# Shaping a minibinder for a Sodalis S24/S26 peptidase domain

An exposed β-strand poses a double chemical problem. Its backbone needs precisely aligned hydrogen-bond partners, while the surrounding aromatic, aliphatic and charged side chains each need a suitable neighbor to replace the water that a binder displaces. Here a 94-residue minibinder faces such a site on a peptidase S24/S26A/S26B/S26C domain-containing protein from Sodalis.

Target sequence: MYSILGRMVMREMMEQGVDLNALVSASAATYYMRSGSSSVNAGIREGALLVVDCSVTPVHGSIVIAAVNGRYVMRRLLLRERPALQHLDKLNDLIDTESLENEQQDGDAAIFGVITYIINDARSKKFDDNPCM

Starting binder: SAPKKIMKFLKKIKKKYPNAIIEIPPLDNEKDSKLIIEINFKELPTKEELEEIKKFEEKLRKKYPNTEVEINVSAGETEEERKEGEKLFKEVFN

The predicted pose of the binder on its target:
Amino acid sequence: MYSILGRMVMREMMEQGVDLNALVSASAATYYMRSGSSSVNAGIREGALLVVDCSVTPVHGSIVIAAVNGRYVMRRLLLRERPALQHLDKLNDLIDTESLENEQQDGDAAIFGVITYIINDARSKKFDDNPCM
Amino acid sequence: SAPKKIMKFLKKIKKKYPNAIIEIPPLDNEKDSKLIIEINFKELPTKEELEEIKKFEEKLRKKYPNTEVEINVSAGETEEERKEGEKLFKEVFN
Repeated sequence: MYSILGRMVMREMMEQGVDLNALVSASAATYYMRSGSSSVNAGIREGALLVVDCSVTPVHGSIVIAAVNGRYVMRRLLLRERPALQHLDKLNDLIDTESLENEQQDGDAAIFGVITYIINDARSKKFDDNPCM
Repeated sequence: SAPKKIMKFLKKIKKKYPNAIIEIPPLDNEKDSKLIIEINFKELPTKEELEEIKKFEEKLRKKYPNTEVEINVSAGETEEERKEGEKLFKEVFN
């Protein structure tokens, strides 16, 4: 498959699937991301489409995308006495946000944006018929 | 870091092309051997801008030689824009 012709076909298919931008109030600050994992507490299935908004100011309880140790991570922001990024399911797994701020020498924030919408594909092949677990 | 450099590059594109649709690489990719970015431009980018994207893609490939790196670009909403975009892509990626 030659790349230019394949991209044209994919573009037309992606345009039909991107009407979602209108539904989620997409803006110049909006980015999309696929989740490579799941989270019961946050209602995220593996392969979910995540809507990331860089213009939203994170608040206590926001699910954010941050750069930690050379990787993107998705964590819940806690704004208590000691601000931290909490793992979505392992609630005792915390990253101190002050240490992340010390890494910003080029003016970029450690927190890239806030997840505003989580879009799960209800046809997931990872159906588990033991729903309690 | 690569996540910060990718986002900085993509923010520059969104600043000039705010209606562009961008999908960034997936999260939690410990087994992920793919670094795939999708950029759909509504207005046609210039040849110089496409060459910048190609250079950034080559820089990422050089830094991650064992990773499948792609920056996929589509452009244009009208038939005329799509045809012009096809010609422009061939000039840059040839």

All structures and binding effects described here, however reasonable they look, are computed rather than measured.

Initially, the binder's first strand pairs with the backbone of target Tyr32 through Ile22 and Ile24. Its first helix lies against target Tyr31, Tyr72 and Phe112, and its loop residue Leu27 touches target Met33, Ile65, Tyr72 and Met74. Each trial mutates the best design so far, called the baseline.

## Trial 1: Leu10Ala/Lys14Met/Asn40Asp

Leu10Ala/Lys14Met/Asn40Asp is predicted to weaken binding greatly. In the baseline, binder Lys14 hydrogen-bonds to the backbone of target Ser27 and Thr30, which a methionine side chain cannot do. Binder Leu10 only grazes target Tyr31, and binder Asn40 has no lasting contact. Losing the amine is a plausible cause, but the variant cannot be placed reliably and the mutations are not separated.

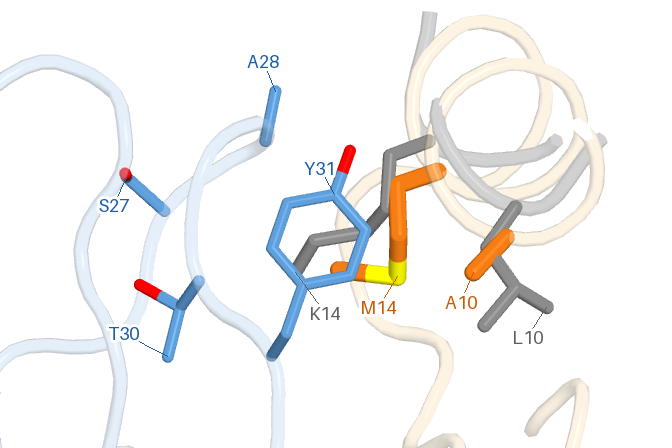
Lys14Met and Leu10Ala near target Ser27, Thr30 and Tyr31, with old side chains gray, new ones orange and target residues blue. The close-ups each come from a single predicted structure, whose polar contacts are dashed; a bond that most other predictions lack is treated as absent in the text.

## Trial 2: Ile24Gln

Ile24Gln is expected to hurt. Binder Ile24 pairs with target Tyr32 and rests against target Met33; with glutamine, the binding geometry is uncertain. Glutamine offers the same backbone groups, so the cost may lie in losing a nonpolar, β-branched side chain that suits a strand.

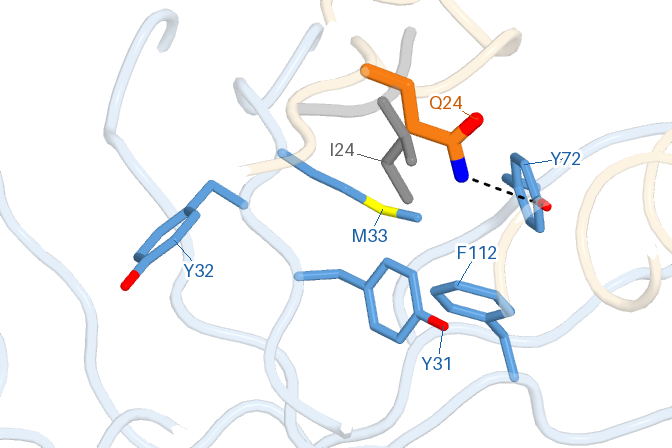
Ile24Gln beside target Tyr32, Met33 and Tyr72.

## Trial 3: Lys11Ile

With Lys11Ile, predicted affinity is lower. The lysine lies against target Phe112, whereas the isoleucine makes a backbone hydrogen bond to target Tyr31 in a shifted complex. Lysine's long, flexible chain may reach the aromatic ring more easily.

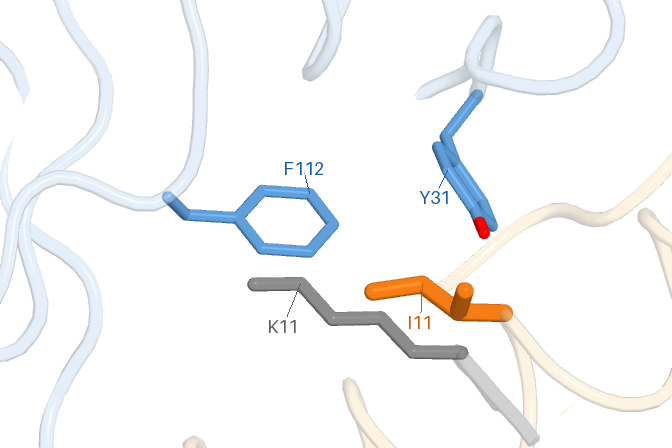
Lys11Ile with target Tyr31 and Phe112.

## Trial 4: Asp28Arg/Ile71Val/Gly76Pro

The calculation strongly disfavors Asp28Arg/Ile71Val/Gly76Pro and finds no dependable arrangement. Binder Asp28 only brushes target Ser37 and Tyr72, and the other two positions make no steady contact. Charge reversal or a proline-stiffened loop could matter, but the contacts do not settle it.

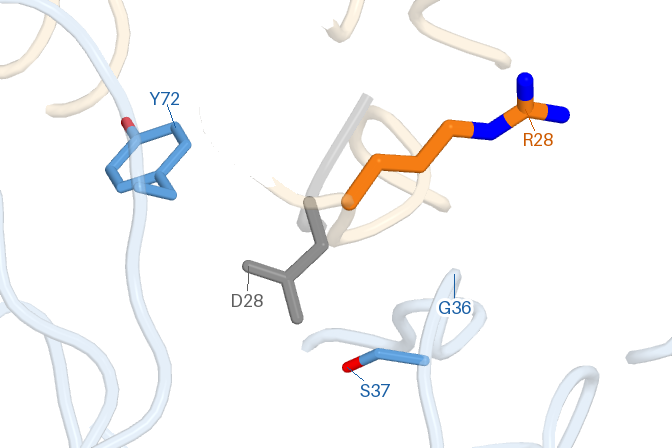
Asp28Arg near target Gly36, Ser37 and Tyr72.

## Trial 5: Pro3Trp/Lys4Tyr/Asp28Thr

Pro3Trp/Lys4Tyr/Asp28Thr is predicted to diminish binding sharply. At the start of the binder's first helix, Pro3 fits against target Gly70, Arg71 and Tyr72, while its neighbor Lys4 meets target Ala67. Two large rings may crowd this corner, though the variant's placement is unresolved and the loop mutation may contribute.

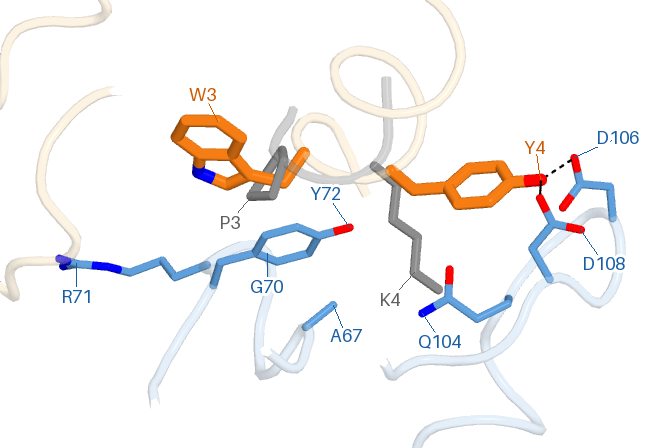
Pro3Trp and Lys4Tyr near target Ala67, Gly70, Arg71 and Tyr72.

## Trial 6: Ala75Ser

Predicted affinity is far lower with Ala75Ser. This alanine, in the binder's third strand, has no persistent target contact, yet adding a hydroxyl leaves the complex poorly defined. The contacts offer no explanation.

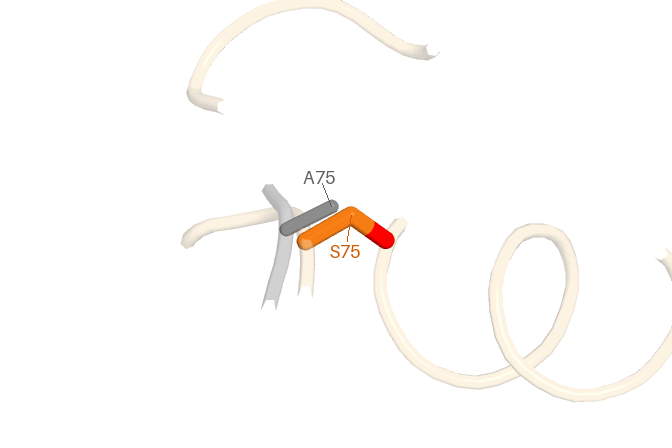
Ala75Ser, with no target residue close enough to draw.

## Trial 7: Met7Leu/Leu27Tyr/Phe93Met

Met7Leu/Leu27Tyr/Phe93Met is predicted to weaken binding. Binder Leu7 keeps target Tyr72 and Phe112 but loses methionine's contact with target Tyr31. Binder Tyr27 retains only target Tyr72, giving up Met33, Ile65 and Met74, while binder position 93 stays off the interface. Reduced nonpolar packing at either contact site could be responsible.

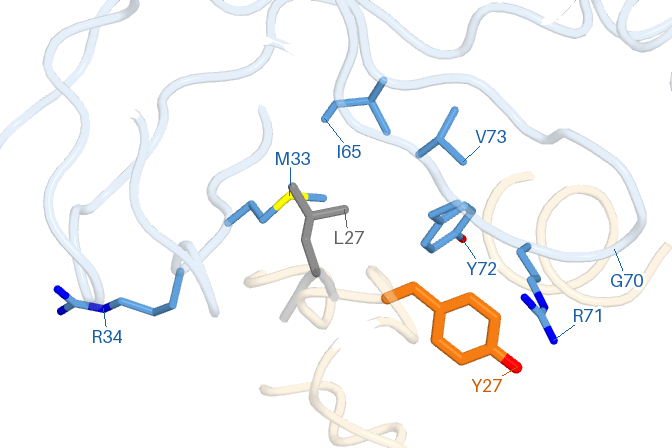
Leu27Tyr with target Met33, Ile65 and Tyr72.

## Trial 8: Val73Arg

Val73Arg is disfavored by the calculation. Binder Val73 makes no regular contact with the target, and the variant has no trustworthy bound model. A long, charged residue might disturb the binder's third strand, but interface contacts cannot show this.

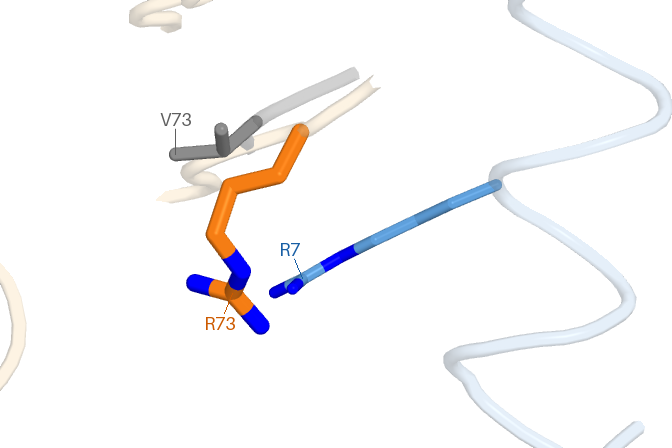
Val73Arg laid onto the earlier design's pose, with target Arg7.

## Trial 9: Pro26Leu

Pro26Leu is predicted to strengthen binding. Proline rests against target Arg34 but has no backbone NH to donate. Leucine forms a backbone hydrogen bond with that residue and reaches target Ile65, Tyr72 and Met74, so it plausibly helps by extending the strand pairing and covering nonpolar surface together. The binder also shifts: its Lys4 hydrogen-bonds to target Gln104, and its Glu23 gains packing against target Arg34 and Leu49. This variant becomes the baseline.

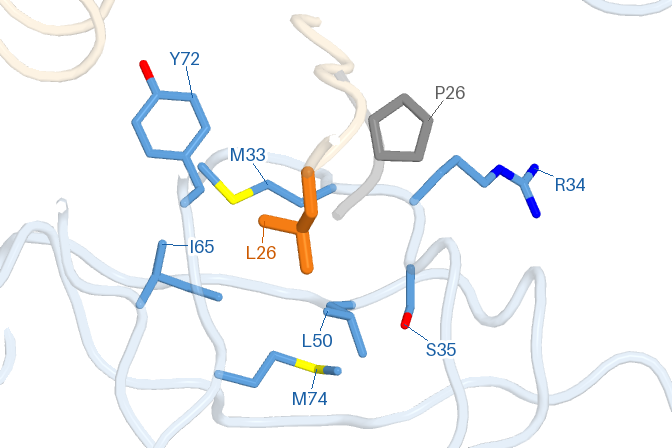
Pro26Leu among target Arg34, Ile65, Tyr72 and Met74.

## Trial 10: Lys11Tyr/Lys14Tyr/Ile21Trp

Lys11Tyr/Lys14Tyr/Ile21Trp is expected to hurt considerably. In the baseline, these binder positions respectively touch target Phe112, hydrogen-bond to the target backbone and lean on target Tyr32. No reliable complex emerges with the aromatics, perhaps because of their bulk or the loss of binder Lys14's amine.

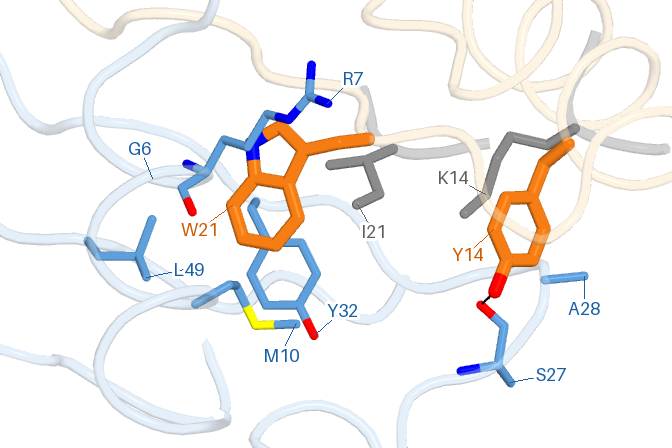
Lys14Tyr and Ile21Trp near target Met10, Ser27, Ala28 and Tyr32.

## Trial 11: Pro3Arg/Lys14Glu/Asn29Thr

For Pro3Arg/Lys14Glu/Asn29Thr, predicted affinity is much lower, and the binder's position is uncertain. Binder Pro3 normally meets target Gly70 and Tyr72, and binder Asn29 hydrogen-bonds to target Gly36. Glutamate at binder position 14 cannot donate to backbone carbonyls as lysine does, making it one suspect among three.

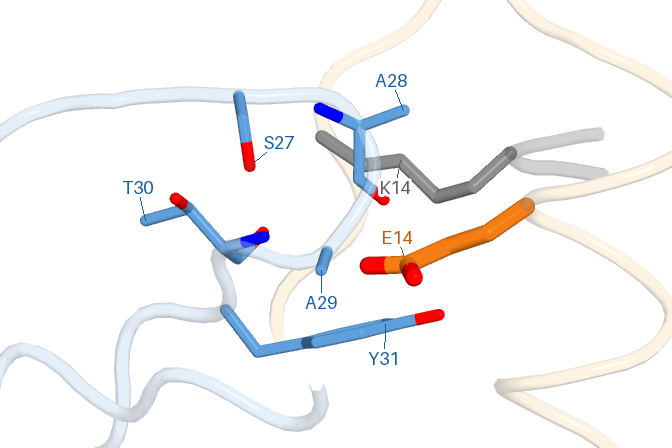
Lys14Glu laid onto the earlier design's pose, near target Ser27, Thr30 and Tyr31.

## Trial 12: Lys5Leu/Met7Pro/Leu26Pro

Lys5Leu/Met7Pro/Leu26Pro is heavily disfavored by the calculation, with no convincing bound arrangement. Binder Lys5 has no steady partner, but binder Met7 sits against target Met33, Tyr72 and Phe112. Proline there probably distorts the helix, while restoring binder Pro26 removes the backbone NH and side chain introduced in trial 9.

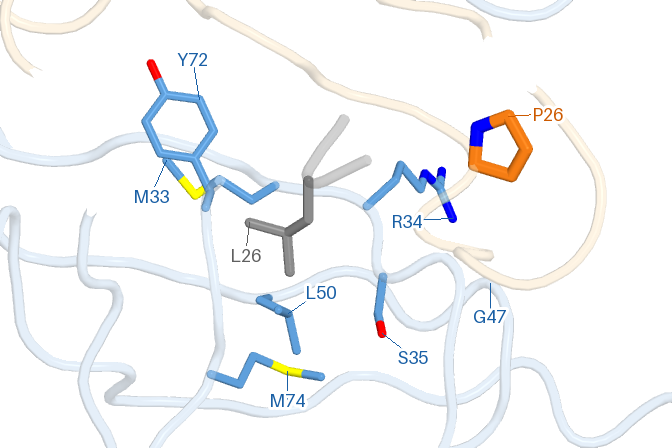
Leu26Pro laid onto the earlier design's pose, with target Arg34, Tyr72 and Met74.

## Trial 13: Lys14Arg/Leu26Ile/Leu27Ala

Lys14Arg/Leu26Ile/Leu27Ala is predicted to weaken binding substantially. Binder Arg14 keeps the hydrogen bond to target Thr30 but not Ser27, and binder Ala27 loses a backbone bond to target Arg71. Binder Ile26 still packs and pairs with target Arg34, even adding Gly36, but leaves target Met74. As the binder shifts, some packing against target Tyr32 and Phe112 also disappears. These scattered losses may outweigh the extra pairing.

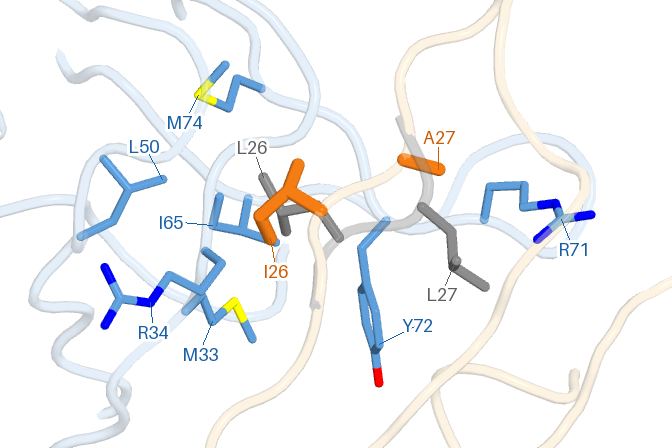
Leu26Ile and Leu27Ala near target Arg34, Ile65, Arg71 and Met74.

## Trial 14: Leu10Ile/Ile21Tyr/Leu27Asp

Leu10Ile/Ile21Tyr/Leu27Asp is predicted to diminish binding. Locally, little suffers: binder Ile10 sits more fully against target Tyr31, and the other two keep their contacts with target Tyr32 and Arg71. Elsewhere, some packing is gained, but binder Lys11, Leu26 and Asp28 lose interactions with target Phe112, Ile65 and Gly36, respectively. This mixed exchange identifies no single cause.

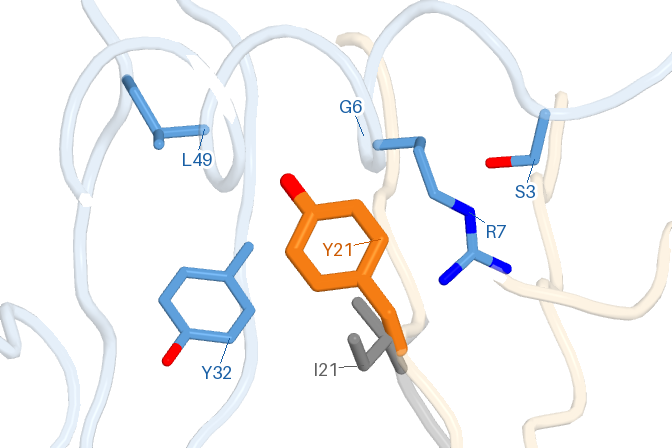
Ile21Tyr near target Arg7, Tyr32 and Leu49.

## Trial 15: Glu23Leu

Glu23Leu leaves predicted affinity about the same. The glutamate forms a salt bridge with target Arg34 and touches target Tyr32 and Leu49. Leucine instead lies against target Tyr32 and Met33, while binder Ile21 gains target Met10. Nonpolar contact seems to offset the lost ion pair, and the baseline is unchanged.

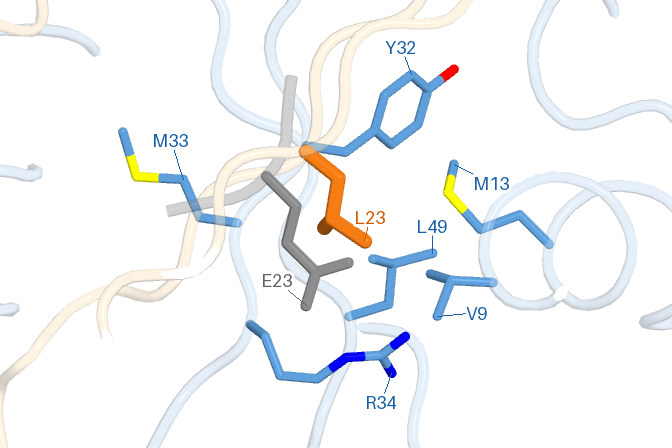
Glu23Leu with target Tyr32, Met33, Arg34 and Leu49.

## Trial 16: Ile6Trp/Lys8Tyr/Asp28His

Ile6Trp/Lys8Tyr/Asp28His is expected to hurt badly. Binder Trp6 gains contact with target Tyr72, but binder Tyr8 replaces a salt bridge to target Asp108 with simple packing. Binder His28 gives up aspartate's hydrogen bonds to target Ser35, Gly36 and Ser37, and the binder's Lys4, Leu27 and Asn29 lose hydrogen bonds too. The new aromatic contacts apparently cannot repay these polar losses.

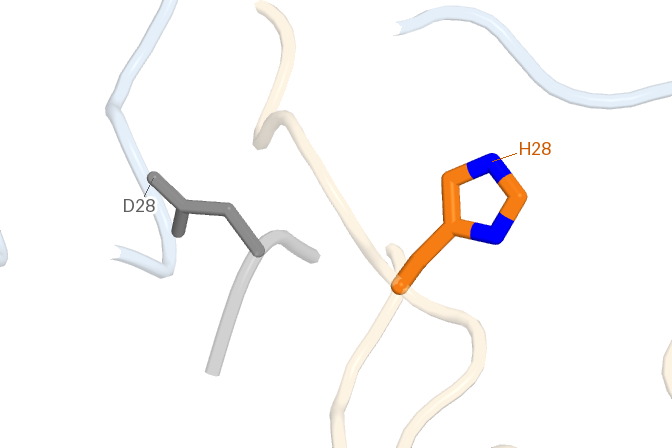
Asp28His, with the old binder laid onto the new pose and no target residue close enough to draw.

## Trial 17: Glu23Leu/Asp28Glu/Leu35Gln

Glu23Leu/Asp28Glu/Leu35Gln is predicted to boost binding and becomes the baseline. Binder Leu23 again meets target Tyr32 and Met33, and Gln35 brings the binder's second strand against target Tyr72. Binder Glu28 still touches target Gly36, although it lacks aspartate's hydrogen bonds and approaches the like charge of target Glu46.

The complex shifts, with binder Ile24, Leu26 and Asn29 gaining interactions with target Tyr72, Arg34 and Arg71, while binder Lys11, Leu26 and Leu27 lose those with target Phe112, Ile65 and Arg71. Since Glu23Leu alone is neutral, the gain probably requires at least one of the other mutations.

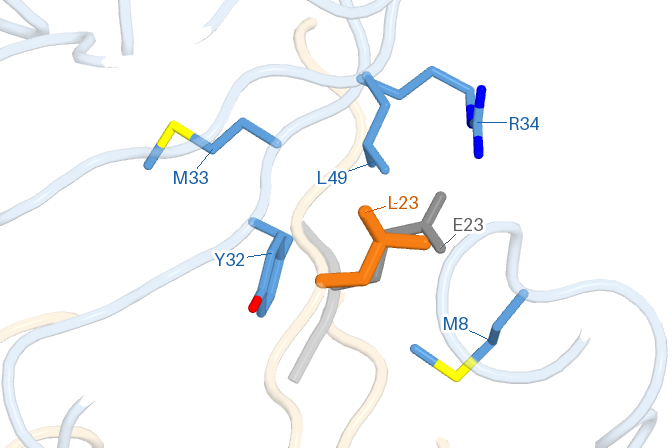
Glu23Leu beside target Met8, Tyr32, Met33 and Arg34.

## Trial 18: Ile21Glu

Ile21Glu makes essentially no difference to predicted binding and is not kept. The isoleucine touches target Met10 and Tyr32, whereas glutamate finds no lasting partner, and binder Pro18 separates from target Ala28. This end of the strand may contribute little through side-chain packing.

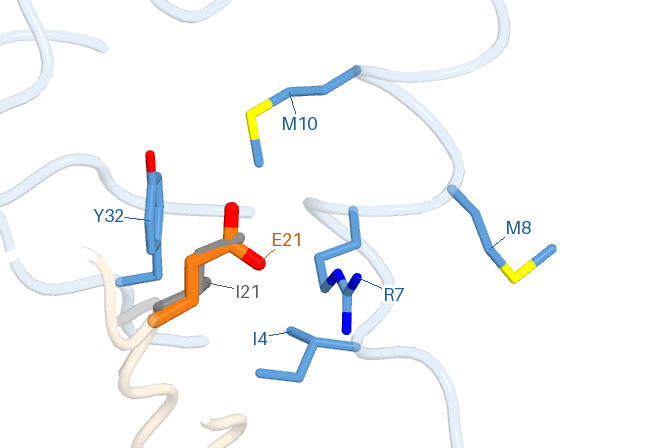
Ile21Glu near target Arg7, Met10 and Tyr32.

## Trial 19: Ile6Phe

The calculation disfavors Ile6Phe. Isoleucine only skims target Tyr72, and phenylalanine makes no steady contact. The binder moves, and backbone hydrogen bonds to target Arg71 pass from binder Asn29, Glu30 and Asp32 to binder Leu27 and Glu28. The larger ring may therefore act indirectly, by changing how the loop sits.

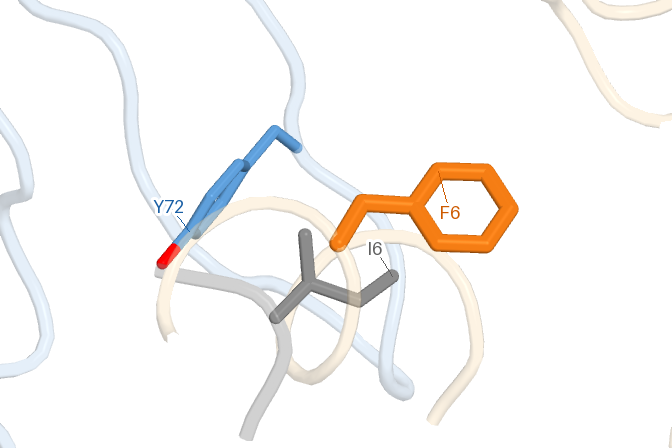
Ile6Phe with target Tyr72.

## The final design: Glu23Leu/Pro26Leu/Asp28Glu/Leu35Gln

The best design overall comes from trial 17 and retains Pro26Leu from trial 9. Its predicted affinity is far higher than the starting binder's, and its interface is modelled with confidence.

Final binder: SAPKKIMKFLKKIKKKYPNAIILIPLLENEKDSKQIIEINFKELPTKEELEEIKKFEEKLRKKYPNTEVEINVSAGETEEERKEGEKLFKEVFN

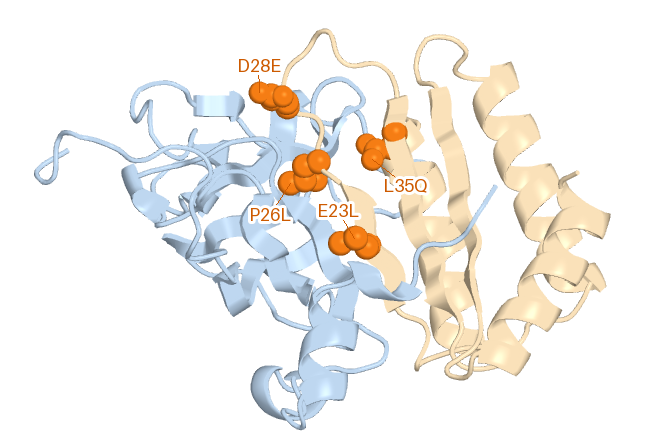
The final complex, with the target pale blue, the binder pale orange and side chains that differ from the start as orange spheres.

## What this target wants

The predictions favor a binder strand that pairs with target Tyr32 and Arg34 through binder positions 22, 24 and 26. Aliphatic side chains suit these positions, notably Ile24 and Leu26, which together cover target Met33, Tyr72 and Met74. Binder position 23 accepts leucine or glutamate, and position 21 tolerates glutamate.

On the binder's first helix, the favored design keeps compact Pro3, flexible Met7 against the target's aromatic rings, and Lys14 as a donor to the target backbone, although the evidence for each comes from combined mutations. It also presents loop backbone to target Arg71 and binder Gln35 to target Tyr72.

The calculations argue against proline at binder position 26, glutamine at 24, isoleucine at 11 and added aromatic bulk along the first helix. They also favor leaving binder Val73 and Ala75 alone, even though neither steadily touches the target.